Substitutions in a minibinder against a Cytophagales DUF2695 protein

The target was a DUF2695 domain-containing protein from Cytophagales.

Target sequence: MSAKDEKQKRKALLNSFKQQQRDEKLAGLPLPLTELKALFDYLDEELSETDCDDTLLLTKQFLQKRNLPVTTVTEWLGDHGGYCDCEVLANVEEKFEDVL

Starting minibinder sequence: SEEAARERAEYLARKHAYYGMLRQMRKALKKGEAKEVIEVFEEFMEEVREAGDKSDIARDVEARMRELVEKARAMAN

Computed backbone of the complex, before any changes:
Amino acid sequence: MSAKDEKQKRKALLNSFKQQQRDEKLAGLPLPLTELKALFDYLDEELSETDCDDTLLLTKQFLQKRNLPVTTVTEWLGDHGGYCDCEVLANVEEKFEDVL
Amino acid sequence: SEEAARERAEYLARKHAYYGMLRQMRKALKKGEAKEVIEVFEEFMEEVREAGDKSDIARDVEARMRELVEKARAMAN
Repeated sequence: MSAKDEKQKRKALLNSFKQQQRDEKLAGLPLPLTELKALFDYLDEELSETDCDDTLLLTKQFLQKRNLPVTTVTEWLGDHGGYCDCEVLANVEEKFEDVL
Repeated sequence: SEEAARERAEYLARKHAYYGMLRQMRKALKKGEAKEVIEVFEEFMEEVREAGDKSDIARDVEARMRELVEKARAMAN
């Protein structure tokens, strides 16, 4: 087996691992990906006009208005570093950037 | 208390501003706009320096921004 073939094998394994990680992120979402994207856009718009109060106030308003599971989603956000509206953008959006 | 509320408000204002800049840099990097990534970082560092901000949030955000700047510089070269 040539050195070129070994390099191609390693690249294929790494790519498969990265794809598995993205698939696991998508499968673990507590709401549709389109709604998650919309949440991030909503927070970006609202926080340009209103200061974060160190809670998930805006996030809960978004979820309630769209009839999404508030408790499930907010617990999931906290598990990923989103304990307030600005952290949802700073930490959770960053963490899931590869599937957005 | 009133003093605690004021200190919290100042902390939240810094956190929101720094996190906003960090998000702006991530969006610029995805668009391939390396110049904007570097310009936002320079603006952040000037603001931190002028304020004398030695807080943990400023240090954390700086470290994350430097990773983005490294990626942007590699892109421009």

All structures and binding effects described here were computed, not measured.

In round 1, R26F was predicted to weaken binding relative to the starting design, which remained the current lead. On binder helix 1, Arg26 had formed salt bridges with target Glu93 and Glu97, touched Glu94 and hydrogen-bonded to the Leu89 backbone. Phenylalanine only rested against Glu97, suggesting that a nonpolar ring poorly replaced a positive charge beside this acidic patch.

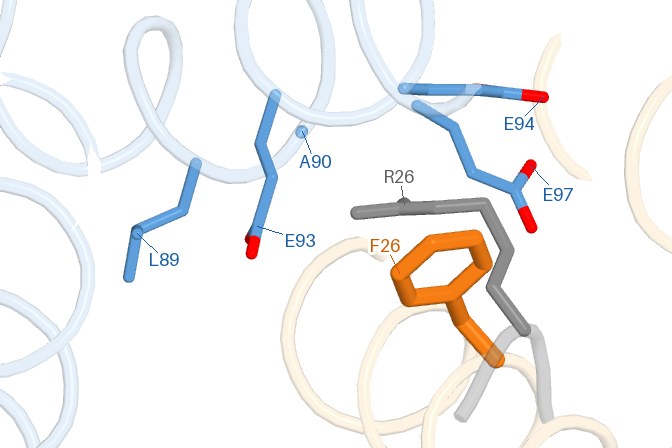
R26F near target Leu89, Glu93, Glu94 and Glu97, with the old side chain gray, the new one orange and target residues blue. The close-ups each come from a single predicted structure, whose polar contacts are dashed; the text follows the consensus of the predictions, so the two can differ.

Round 2 tried Q24R, which scored level with the current lead and was not kept. Neither side chain at this helix 1 position made a lasting contact with the target.

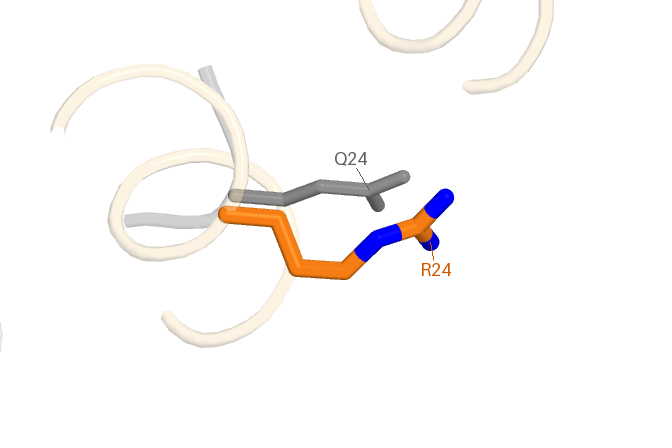
Q24R, with no target residue close enough to be drawn.

The calculation favored L12I in round 3, and it was carried forward. Leu12, on binder helix 1, had lain against target Asp53 and Asp54, whereas isoleucine touched only Asp54. The contacts did not explain the gain.

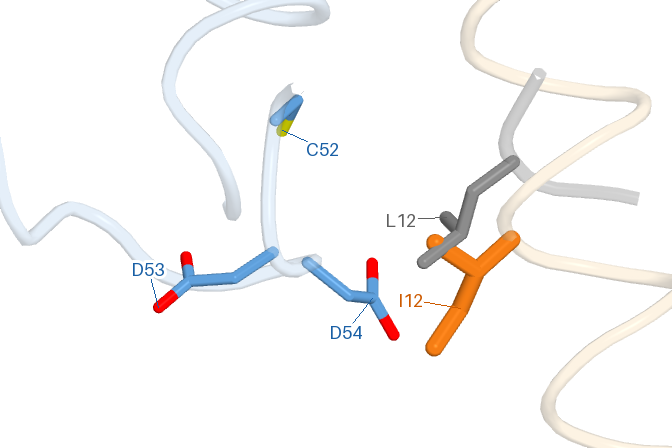
L12I beside target Cys52, Asp53 and Asp54.

G20M/Q24R, in round 4, was predicted to strengthen binding and became the current lead. Where glycine had offered no side chain, Met20 reached from binder helix 1 to target Leu47 and Leu89. Binder Arg24 made no steady contact, while binder Lys27 switched its salt bridge from target Asp44 to Glu93. Since Q24R alone had been neutral earlier, methionine's hydrophobic packing was the likelier source of the gain.

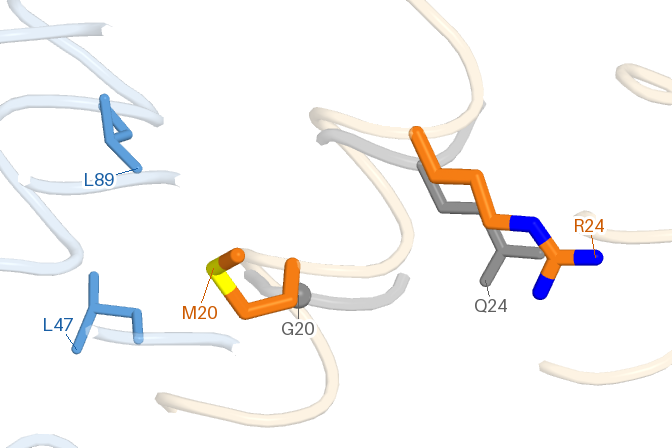
G20M/Q24R with target Leu47 and Leu89.

In round 5, R64Y scored far below the current lead and was dropped. From binder helix 3, Arg64 had hydrogen-bonded to target Asn91 and the Ala90 backbone and formed a salt bridge with Glu94. Tyrosine touched and hydrogen-bonded to Glu94 alone, apparently a poor exchange for a charged group serving several partners.

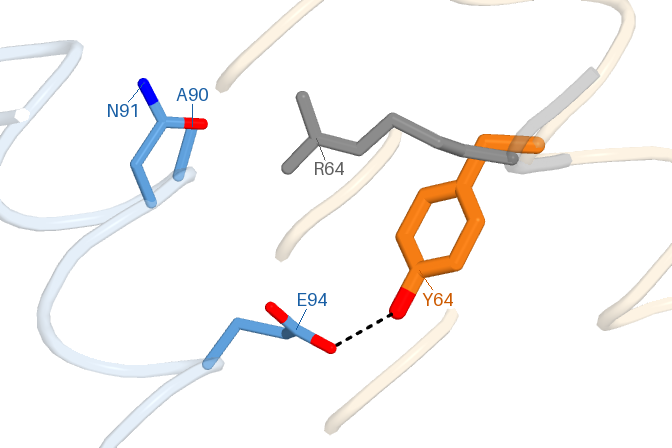
R64Y near target Ala90, Asn91 and Glu94.

Round 6 tested R64F, which was also strongly disfavored by the calculation. Phenylalanine, lacking both charge and hydrogen-bond donors, held no steady target contact. Elsewhere, binder Met20 traded target Leu47 and Leu89 for Cys86, and binder Arg26 lost its salt bridge to target Glu93.

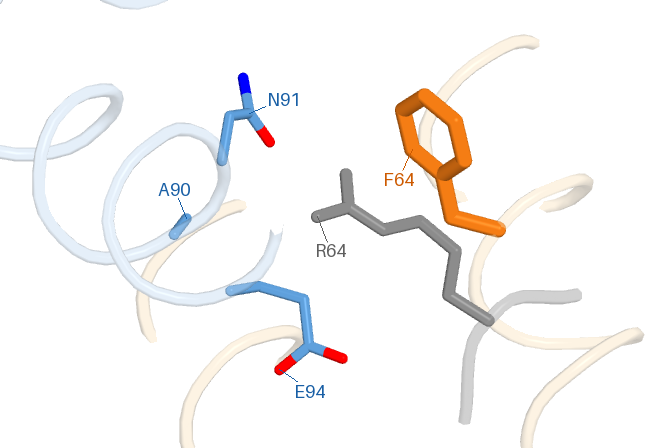
R64F near target Ala90, Asn91 and Glu94.

The round 7 pair, K15H/K30H, was expected to hurt binding greatly and was set aside. On binder helix 1, Lys15 had bridged target Asp54 and Glu87 while leaning on Cys86, and the shorter, mostly neutral histidine kept none of this. Binder His30 gained a hydrogen bond to target Glu97, which Lys30 had only grazed. The loss at position 15 was the plausible cause, though it was not tested alone.

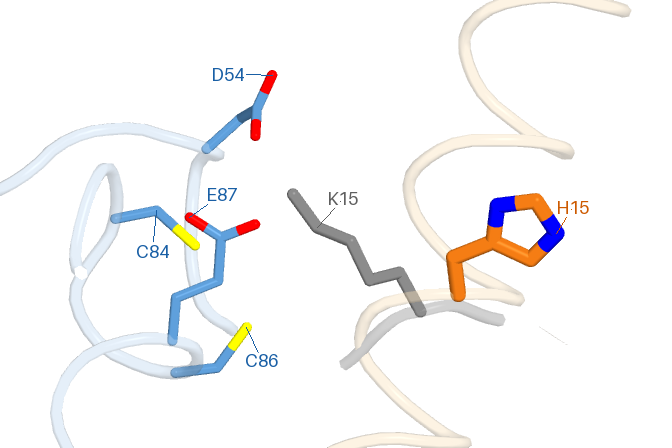
K15H among target Asp54, Cys84, Cys86 and Glu87.

Round 8 combined M20S/K27E/R64Y and scored far below the current lead. The binder could not be placed reliably, so its new contacts were unknown. The substitutions removed the methionine that had covered the target leucines, reversed a charge facing target Glu93, and repeated a change already costly by itself.

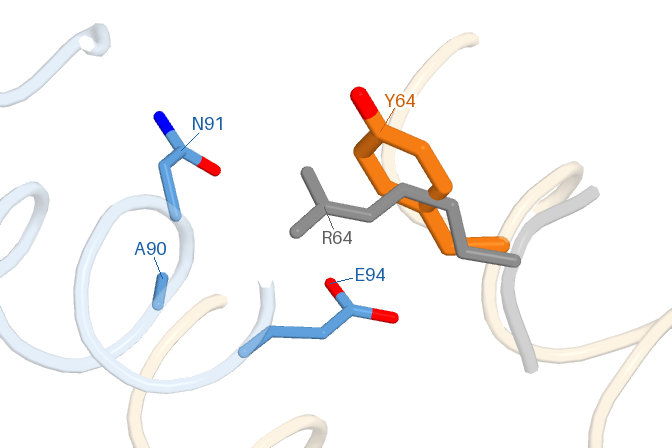
R64Y, one of this round's substitutions, with target Ala90, Asn91 and Glu94.

In round 9, R64K was predicted to weaken binding sharply and was not retained. Lysine kept the hydrogen bond to target Asn91 but lost the links to Ala90 and Glu94, and binder Arg26 lost its salt bridges. Together with the aromatic variants, this implied that the site depended on arginine's branched guanidinium group, beyond positive charge alone.

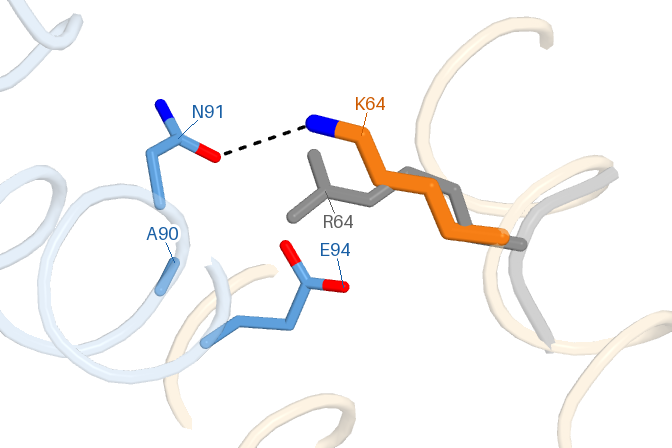
R64K near target Ala90, Asn91 and Glu94.

The calculation disfavored K15G/R23I in round 10, leaving the current lead unchanged. Glycine gave up all the contacts of binder Lys15. Further along helix 1, Ile23 touched target Leu89 and Ala90 but lacked arginine's salt bridges to Asp44 and Glu93. The binder also shifted on the target, and neither substitution could be blamed separately.

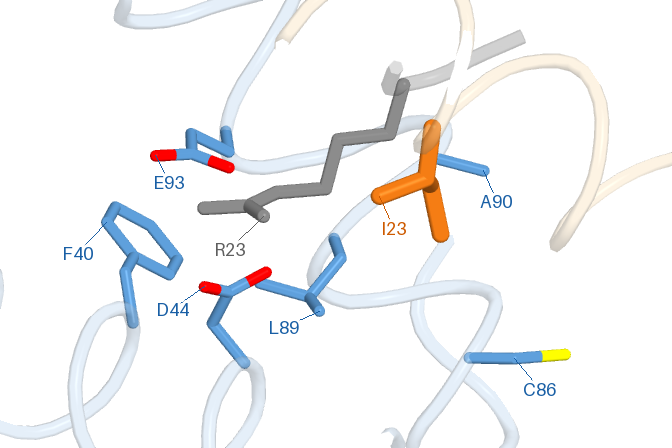
R23I with target Asp44, Leu89, Ala90 and Glu93.

R26E, in round 11, was expected to hurt binding severely and was discarded. Binder Arg26 had paired with target Glu93 and Glu97, whereas glutamate found no stable partner, probably because like charges repelled. As with phenylalanine, removing the positive charge here came at a predicted cost.

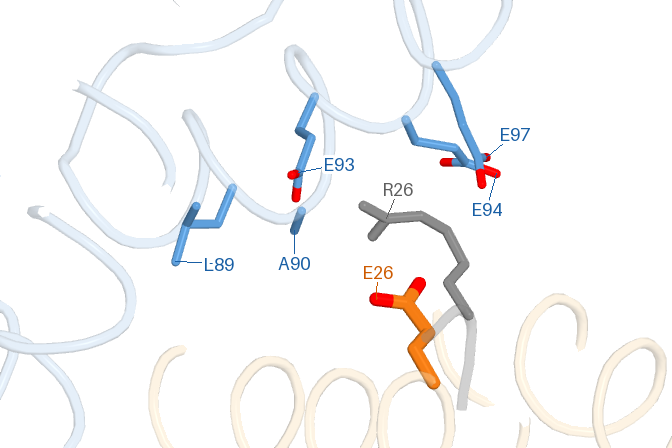
R26E near target Glu93, Glu94 and Glu97.

Round 12 introduced R8I, which left predicted binding about the same and was not adopted. The salt bridge from Arg8, early in binder helix 1, to target Asp54 disappeared without replacement. It apparently mattered little, perhaps because binder Lys15 also paired with that aspartate.

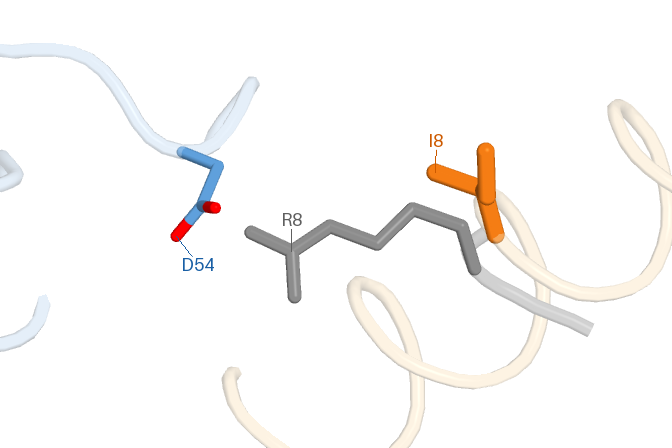
R8I beside target Asp54.

In round 13, R23Y scored above the current lead and replaced it. Binder Tyr23 lay against target Asp44, Leu89 and Glu93, without arginine's salt bridges to the two acids. A broad ring may have fitted this partly hydrophobic surface well enough to outweigh the lost charge pairing.

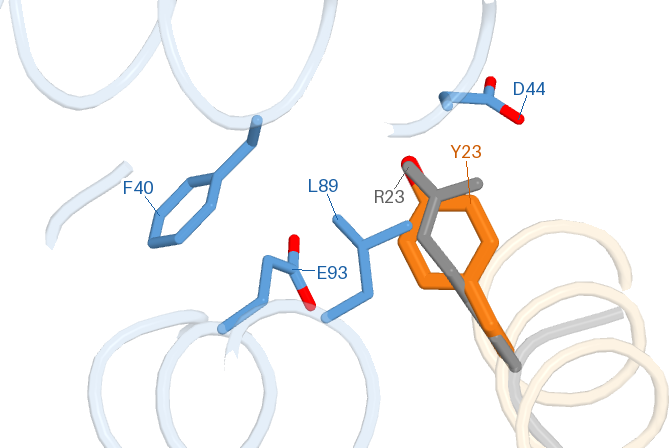
R23Y among target Phe40, Asp44, Leu89 and Glu93.

Y19R/M20S followed in round 14, was predicted to weaken binding greatly, and was dropped. On binder helix 1, Tyr19 had covered target Cys86, Glu87 and Ala90, next to Met20 on the target leucines. The variant gave no trustworthy binding arrangement. Losing both packing side chains may have undone the middle of the interface, but their shares were unresolved.

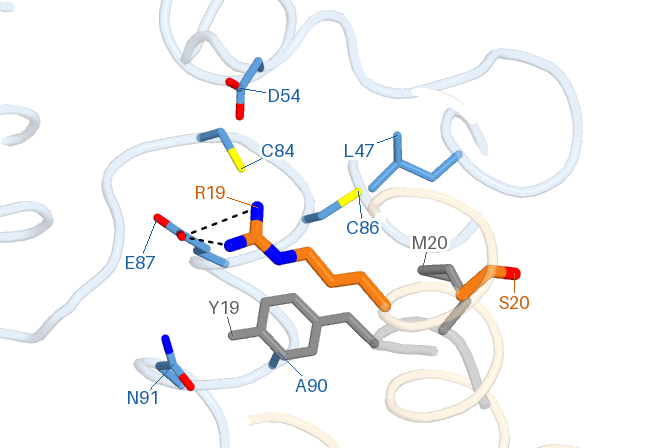
Y19R/M20S with target Leu47, Cys86, Glu87 and Ala90.

Round 15 tried I12L/K15E/Y23S, which the calculation strongly disfavored, so the current lead stood. Binder Leu12 still touched target Asp54, but binder Glu15 put a negative charge near target Glu87. The binder's small Ser23 scarcely reached target Asp44, Leu89 and Glu93. Repulsion, lost packing and the reversal of L12I could each have contributed.

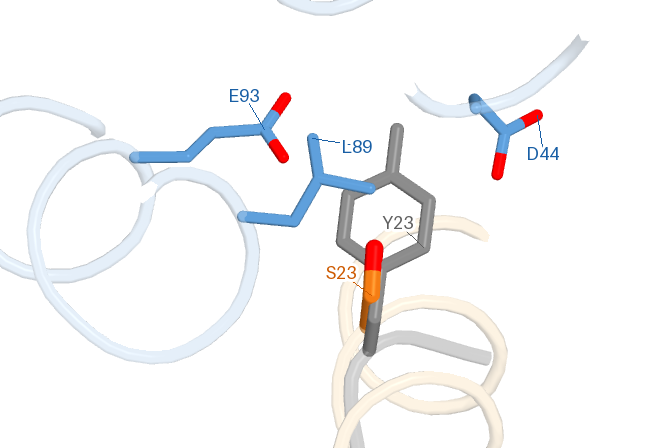
Y23S near target Asp44, Leu89 and Glu93.

In round 16, H16Y/V40I/V61T was expected to help binding, and all three substitutions were carried forward. Like histidine, Tyr16 on binder helix 1 contacted target Leu47, Asp51 and Cys52, but its hydrogen bond went to the backbone of Leu47 instead of Cys52. Binder Ile12 gained contact with target Asp53, and binder Tyr23 gained a hydrogen bond to target Asp44. Positions 40 and 61, on binder helices 2 and 3, had no steady target contact before or after. Tyr16 offered the most direct explanation, although effects through the binder's fold could not be excluded.

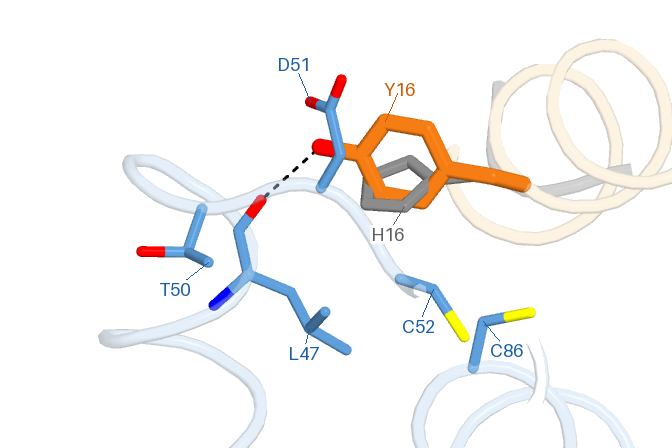
H16Y beside target Leu47, Asp51 and Cys52.

K15M/Y16H/K27R scored far below the current lead in round 17 and was not kept. Binder Met15 lost lysine's salt bridges to target Asp54 and Glu87. Binder His16 settled against target Cys52, Asp54 and Cys86, away from Leu47, and binder Arg27 paired with target Asp41 and Asp44 instead of Glu93. The result fitted a need for lysine at position 15 without isolating it.

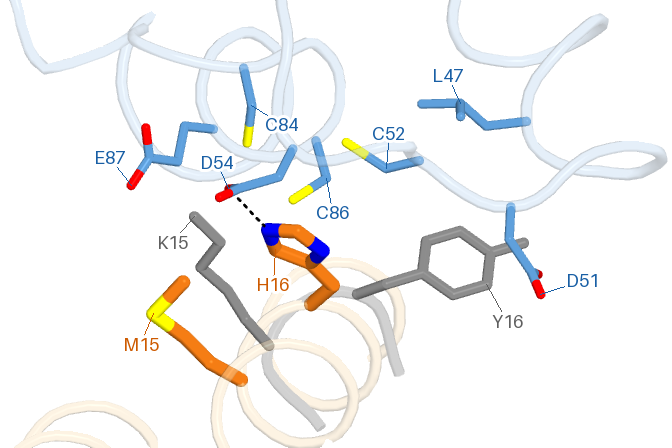
K15M/Y16H with target Leu47, Cys52, Asp54, Cys86 and Glu87.

The best design overall came from round 16. It carried L12I/H16Y/G20M/R23Y/Q24R/V40I/V61T, had a confidently modelled interface, and was predicted to bind far better than the starting design.

Final sequence: SEEAARERAEYIARKYAYYMMLYRMRKALKKGEAKEVIEIFEEFMEEVREAGDKSDIARDTEARMRELVEKARAMAN

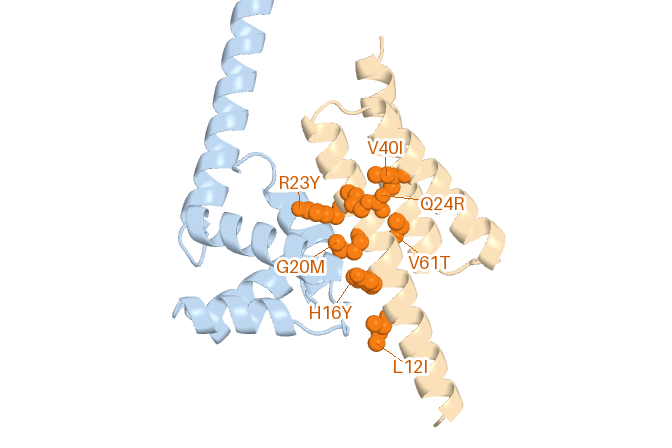
The final complex, with the target pale blue, the binder pale orange and side chains that differ from the start as orange spheres.

Against this target, the predictions favored a binder whose first helix presented large, uncharged side chains flanked by positive ones. In the middle, binder Met20 covered target Leu47 and Leu89, surrounded by binder Tyr16, Tyr19 and Tyr23. Tyrosine was preferred to arginine at position 23, and isoleucine to leucine at position 12. On the flanks, binder Lys15 paired with target Asp54 and Glu87, and binder Arg26 and Lys27 with target Glu93. From helix 3, binder Arg64 engaged target Ala90, Asn91 and Glu94, a role that lysine, tyrosine and phenylalanine did not fill.

The predictions argued most directly against replacing binder Arg64 or putting an acidic or nonpolar residue at position 26. They also disfavored every variant that lost Lys15 or placed serine at position 20 or 23, although those changes always came with others. Binder positions 8 and 24 tolerated the substitutions tried.